Side-chain swaps in a nanobody against a nucleotidyltransferase substrate binding protein

A largely helical surface that mixes hydrocarbon and aromatic side chains with amide, hydroxyl and charged groups poses a double problem: a binder has to cover the nonpolar parts while replacing the hydrogen bonds that the polar parts make with water. Here the surface belongs to a nucleotidyltransferase substrate binding protein from Gammaproteobacteria, and the binder is a nanobody (VHH). All structures and outcomes come from a prediction model, not from measurement, and real binding may differ.

Target sequence: MTVKDVRWKQRFNHYHNAFHELKESIVLANTRPLSKLEKQGVIQGFEYTFELAWNLLKDYLTFQGHTRLVGSRDTIREAFKRELIMNGEVWMEMIKSRNLVAHAYDREIAEQIYTDIFSLFFSELEMLYVNFLQRSREEEN

Starting nanobody: QVQLQESGGGLVQPGGSLRLSCAASGTSFGRSFMGWYRQAPGKERELVASIISPITTNYAESVEGRFTISRDNVKNTLYLQMNSLKPEDTAMYYCRDNVSGSWGQGTQVTVSS

In silico complex, binder last:
């Protein structure tokens, strides 16, 4: 009960769900081409999953005593220093792409974000999921 | 521009094995988003196996447990190990780079006695 109420673990439960919905979209794209509407859904799913990802990192670092984290950039820098993530440059590209989602009505911007989700971002979001799944199990004991 | 070339197909008896190779050039092969597809005569092309990420693969139900997808980043080559082959596995097999959407030319696999 008290462990279930720990903020980063509550955030991780939401991240778990968002990540798996995004993964289902990636799997679908392997079986058939996605429609324009479905590609927009992937982009929205990425944005939502990424927001949960960096806030998970922030909540975890805050739980560990790091209280001066303000936004995604400083949170990701600290997560990289603490080896919670390994590919800091890809995470900085996710920040840039997250900020471009508001412009995804532009075909060229949408296609670039969509391509980068599959080629760069999904694997980093998956590694975060695996890392924190392990951490959530260890701290339950 | 991505160039893909499949090889390793052939004629094999039921229960036999084949290993398909897909040599890739002109792209960053280290990205994890490639797959094997097959097309039997008169059928639509279907997914057989894909690498989605460094730790996640996806298999068609009909081949799970019999086929294994892998890659060699040094050789820029995607592999499909096909074991316990059945006549229904007879098809033209294609490699695809799912980032660019590029296809190889295919390699024929025929399973018959």
């Amino acid at each position: 009960m008290t462990v279930k109420d720990v903020r980063w673990k509550q955030r991780f439960n939401h991240y778990h769900n968002a990540f798996h919905e995004l993964k289902e979209s990636i799997v679908l794209a392997n079986t058939r081409p996605l429609s324009k509407l479905e590609k927009q859904g992937v982009i929205q799913g990425f944005e939502y999953t990424f927001e949960l990802a960096w806030n998970l990192l922030k909540d975890y670092l805050t739980f560990q005593g790091h209280t001066r984290l303000v936004g995604s950039r400083d949170t990701i820098r600290e997560a990289f220093k603490r080896e919670l993530i390994m590919n800091g440059e890809v995470w900085m590209e996710m920040i840039k792409s997250r900020n471009l989602v508001a412009h995804a009505y532009d075909r060229e911007i949408a296609e670039q974000i969509y391509t980068d989700i599959f080629s760069l971002f999904f694997s980093e979001l998956e590694m975060l999921y695996v890392n924190f799944l392990q951490r959530s199990r260890e701290e339950e004991n | 521009q991505v160039q893909l070339q499949e090889s390793g197909g052939g004629l094999v008896q039921p229960g036999g094995s084949l290993r398909l190779s897909c040599a890739a050039s002109g792209t960053s092969f280290g990205r994890s988003f490639m797959g094997w597809y097959r097309q039997a005569p008169g059928k639509e092309r279907e997914l057989v196996a894909s690498i989605i990420s460094p730790i996640t693969t996806n298999y068609a139900e009909s081949v799970e447990g019999r086929f294994t997808i892998s890659r060699d980043n040094v050789k820029n080559t995607l592999y499909l190990q096909m074991n316990s082959l059945k006549p229904e596995d007879t098809a033209m097999y294609y490699c695809r780079d799912n980032v660019s959407g590029s296809w190889g030319q295919g390699t024929q696999v025929t399973v018959s006695s």

Numbering is sequential along each chain and follows no antibody scheme. At the start, target N30 forms hydrogen bonds with binder S50 and N98 and, through its backbone, with binder Y37. Target E126 forms hydrogen bonds with binder S53 and T56. Each mutant is compared with the parent sequence, meaning the best design up to that point.

The first mutant, N98H, replaces the CDR3 asparagine that hydrogen-bonds to target N30. Once this swap is adopted, the binder is predicted to hold the target more loosely, and the parent sequence stays. The mutant cannot be placed reliably on the target, so its contacts are unknown. The imidazole ring may need more room than the amide it replaces.

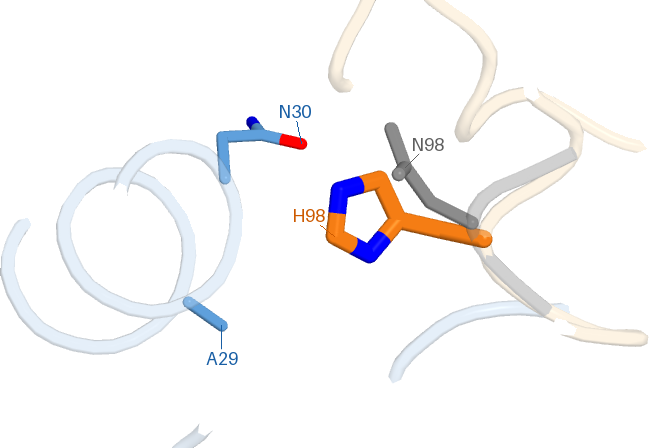
N98H beside target A29 and N30, with the old side chain in gray, the new one in orange and target residues in blue. These views use one predicted model apiece and draw its polar contacts as dashes; the text goes by what most predictions agree on, which may be fewer bonds.

T56L, in CDR2, exchanges a threonine that hydrogen-bonds to target E126 for leucine. Given this swap, the binder is expected to bind worse, so it is dropped. No dependable pose emerges, but leucine has no hydroxyl to offer a carboxylate, which could account for the loss.

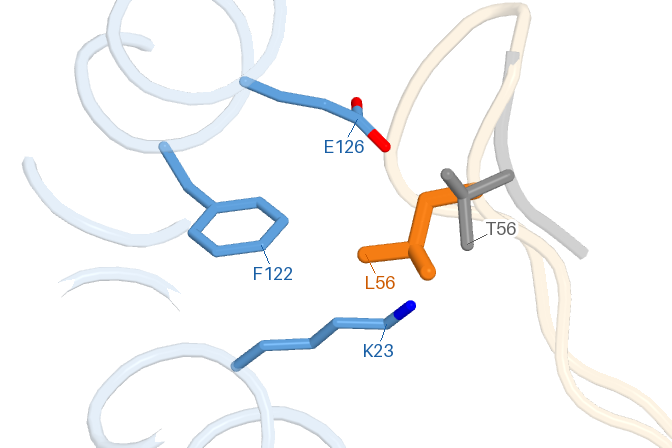
T56L with target K23, F122 and E126.

I52V/T56L combines the same swap with a shortening of binder I52, which rests against target F122. Computed against the parent sequence, the pair is negative for binding and is not kept. The binding geometry is again uncertain. Valine evidently does not rescue T56L, although its own effect cannot be separated out.

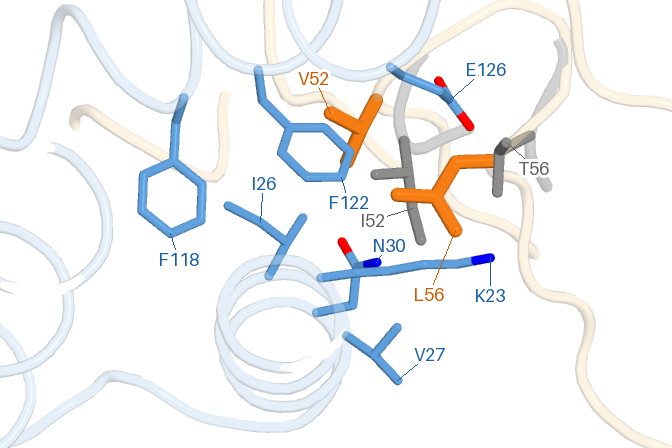
I52V/T56L amid target residues including I26, F118, F122 and E126.

S50T adds a methyl group to a framework serine that hydrogen-bonds to target N30. With threonine in place, modelled binding is weaker, and serine stays. The model settles on no trustworthy arrangement. Since the hydroxyl survives, the branch may crowd its neighbours or turn that hydroxyl away from its partner.

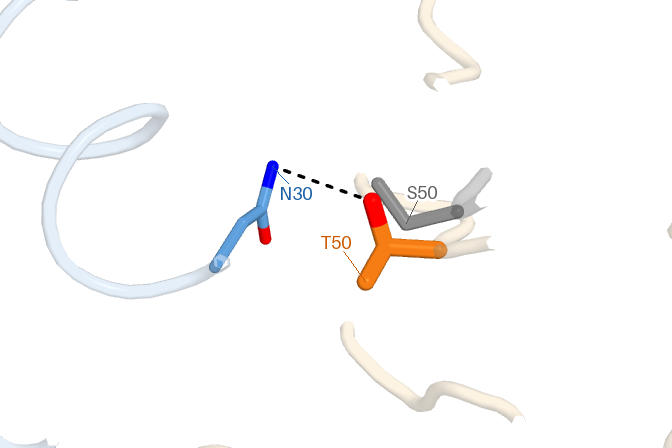
S50T next to target N30.

F33N puts a small amide in place of a CDR1 ring that lies against target I26, N30 and F118. A binder given this swap is expected to bind better, and the mutant becomes the parent sequence. Binder N33 forms a hydrogen bond with target N30. A polar partner for that residue appears to be worth more here than the nonpolar cover of phenylalanine.

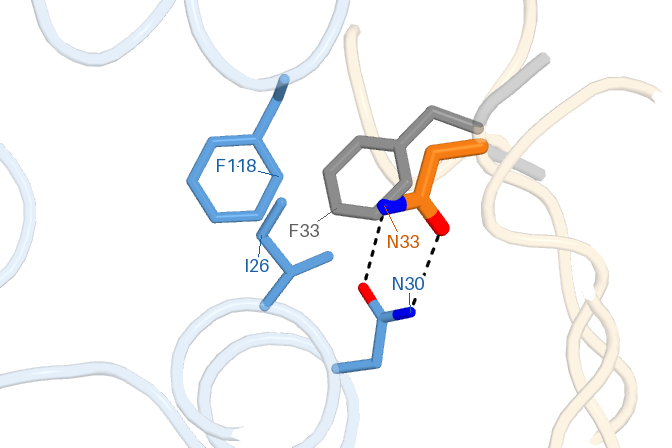
F33N with target I26, N30 and F118.

I55L/N58F alters two CDR2 residues: I55, which contacts target E126, and N58, which contacts target V27. Relative to the parent sequence, the computed outcome is unfavorable, and neither swap is retained. Both new side chains touch the same partners as before, and binder L47 gains a contact with target T31. These contacts do not explain the decline, and neither swap can be blamed alone.

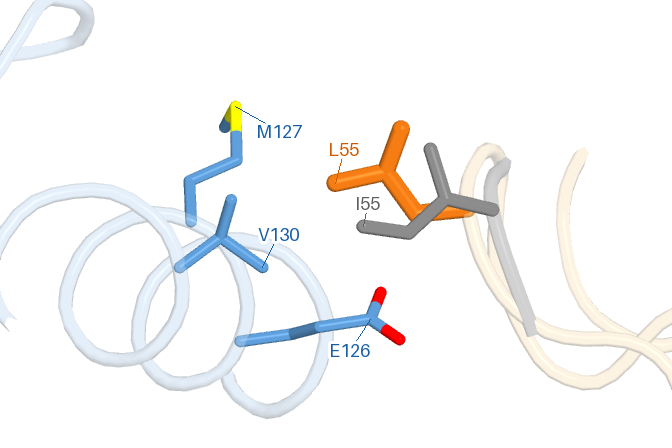
The I55L swap with target E126, M127 and V130.

I55G removes the binder side chain that leans on target E126. Once glycine is adopted, predicted binding is far looser, so isoleucine remains. The complex has no reliable pose. Glycine gives up the packing surface and may also loosen the loop that presents binder S53 and T56 to the glutamate.

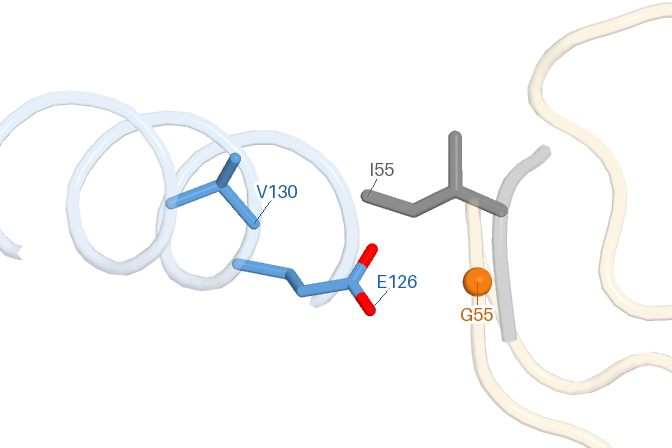
I55G with target E126 and V130.

N98V replaces the binder asparagine that both touches and hydrogen-bonds to target N30. If given valine, the binder is predicted to bind better, and the swap joins F33N in the parent sequence. Binder V98 sits against target A29 and N30. Contacts also appear between binder N33 and target F118, binder S50 and target N30, and binder P54 and target S123. A compact nonpolar group seems to fit well enough to outweigh the lost hydrogen bond.

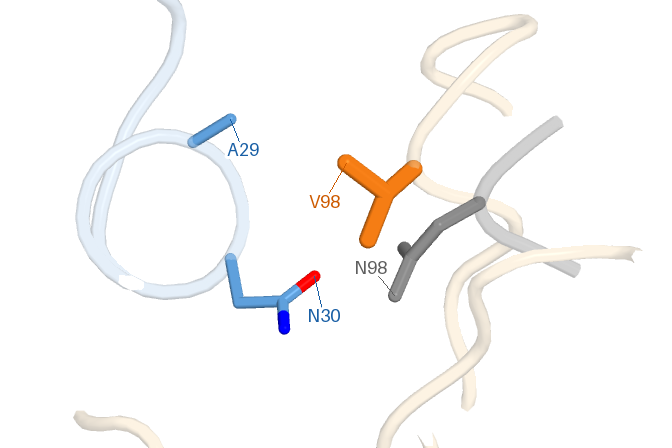
N98V with target A29 and N30.

V98H exchanges that valine, with its contacts to target A29 and N30, for histidine. The computed comparison is strongly negative for binding, and valine is kept. Binder H98 hydrogen-bonds to target N30, and binder V99 reaches target S119. However, binder R31, N33 and S50 lose their packing against target S119, F118 and N30, respectively. The ring probably shifts the binder, at a cost that a restored hydrogen bond does not repay.

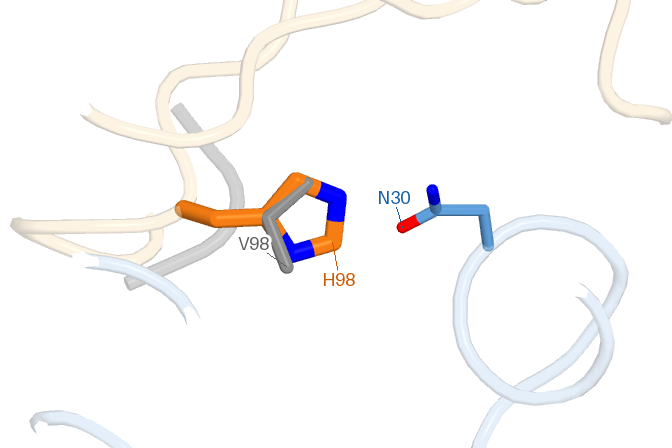
V98H near target N30, with the old binder superimposed on the new pose.

I55T keeps a branched side chain where the binder's isoleucine meets target E126, but makes it smaller and polar. With this swap adopted, the modelled complex is weaker, and the parent sequence stands. Binder T55 gains a hydrogen bond to target E126, while binder R31 loses touch with target S119 and binder N33 with target F118. The glutamate already has hydroxyl partners, so another may be less useful than the bulk of isoleucine.

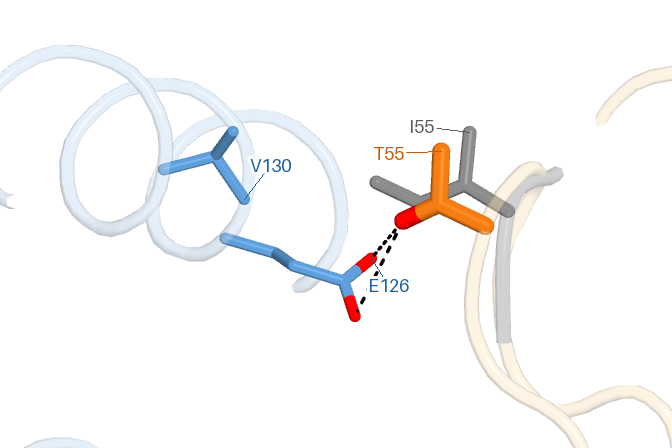
I55T with target E126 and V130.

T56A trims the binder threonine that hydrogen-bonds to target E126 down to a methyl group. Given alanine, the binder is expected to bind much worse, and the swap is discarded. Binder A56 only grazes target E126, and a new contact between binder S53 and target S123 does not compensate. Both a larger and a smaller nonpolar residue fare poorly here, which points to the hydroxyl as the important feature.

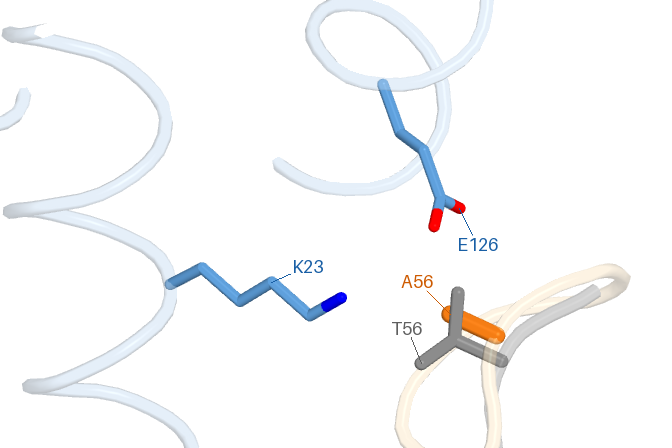
T56A with target K23 and E126.

S32Y places a large aromatic residue at a CDR1 position where serine makes no lasting contact with the target. Computed against the parent sequence, the outcome is strongly positive for binding, and the swap is carried forward. The tyrosine makes no lasting contact either, but the surrounding interface rearranges. Binder N33 gains a hydrogen bond to the backbone of target F118, binder I52 moves from target K23 and I26 to target V27 and N30, and binder R31 leaves target S119. The benefit may be indirect, through the shape of CDR1, although the contacts do not establish a cause.

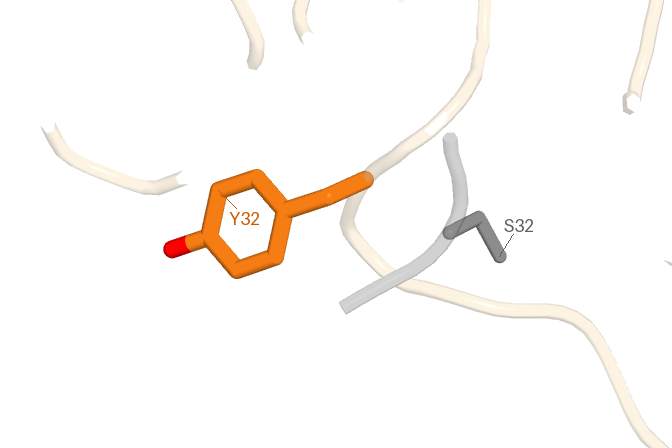
S32Y, with no target residue near enough to be drawn.

V98F enlarges the binder valine, which now lies against target A29, N30 and F118. Once phenylalanine is introduced, the binder is predicted to bind far more loosely, and the swap is set aside. No pose can be trusted. Nonpolar character alone is apparently insufficient, and the ring probably exceeds the available space.

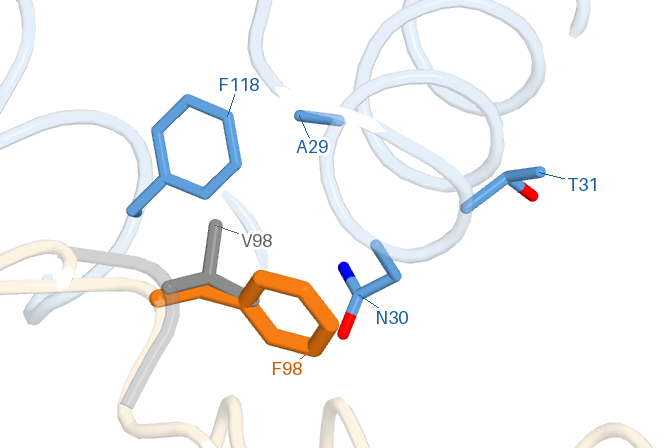
V98F laid onto the earlier design's pose, with target A29, N30, T31 and F118.

V98K puts a long, positively charged side chain at the same spot against target A29, N30 and F118. With lysine, the binder is expected to bind far worse, so valine again remains. The placement of this mutant is also unresolved. Excess length would fit the results for histidine and phenylalanine, and partly burying a charge could add a further penalty.

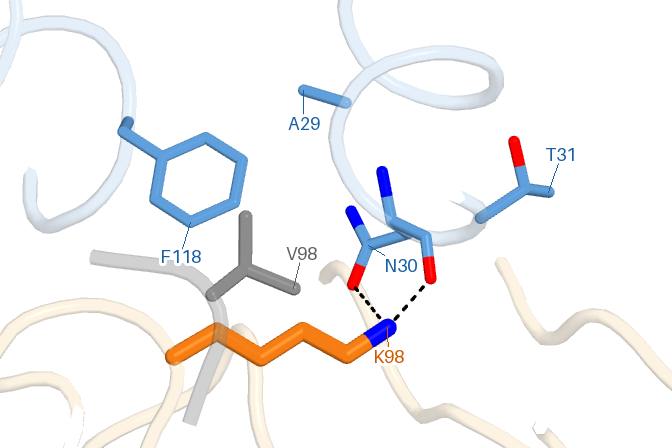
V98K with target A29, N30, T31 and F118.

P54A/N58L changes the CDR2 proline that contacts target S123 and the asparagine that only brushes target V27 and T31. Against the parent sequence, the computed result favors binding, and both swaps are kept. The backbone of binder A54 hydrogen-bonds to target S123, and binder L58 settles against target V27 and N30. Binder Y32 now reaches target S123, binder S50 trades packing for a hydrogen bond with target N30, and binder I52 returns from target V27 and N30 to target I26. Removing proline frees a backbone NH, and leucine suits a valine neighbour, so either swap or both could be responsible.

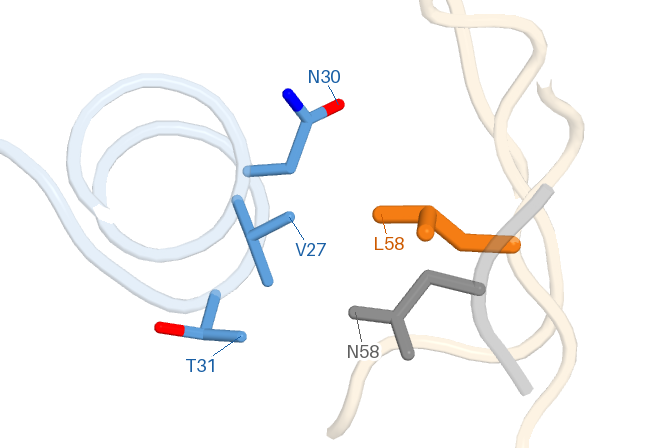
The N58L swap with target V27, N30 and T31.

The best design overall is S32Y/F33N/P54A/N58L/N98V. It is predicted to bind far better than the starting nanobody, and its interface is modelled with confidence.

Final sequence: QVQLQESGGGLVQPGGSLRLSCAASGTSFGRYNMGWYRQAPGKERELVASIISAITTLYAESVEGRFTISRDNVKNTLYLQMNSLKPEDTAMYYCRDVVSGSWGQGTQVTVSS

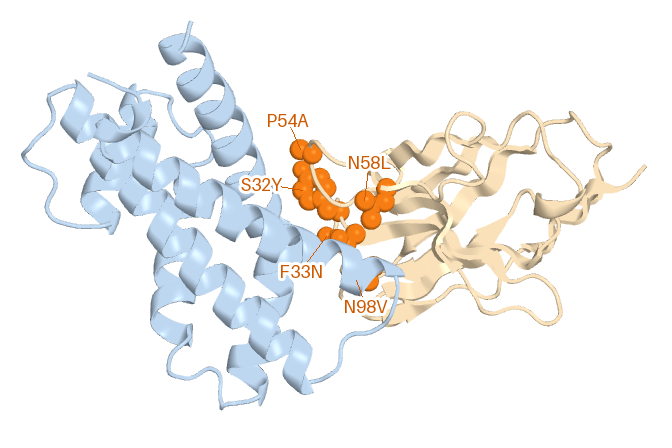
The whole final complex, with the target in pale blue, the binder in pale orange and the side chains that differ from the start as orange spheres.

The predictions favor a binder that meets target N30 and E126 with small hydrogen-bonding side chains and surrounds them with aliphatic packing. At target N30, this means asparagine at binder position 33 and serine at 50, supported by binder Y37 and R96, which bond to the backbone of target N30 and A29, respectively. At target E126, it means the hydroxyls of binder S53 and T56, with isoleucine at 55 alongside. Binder position 98 does best with compact, nonpolar valine against target A29 and N30, while binder I52 and V99 cover target I26 and F118, respectively. Tyrosine is favored at binder position 32, perhaps indirectly, as are alanine at 54 and leucine at 58 when taken together.

In the binder, the predictions disfavor rings or a long charged chain at 98, loss of the hydroxyl at 56, a smaller residue at 55 and added branching at 50. They also caution against judging a swap by a new hydrogen bond alone, since histidine at 98 and threonine at 55 each gain one while packing elsewhere is lost and predicted binding falls.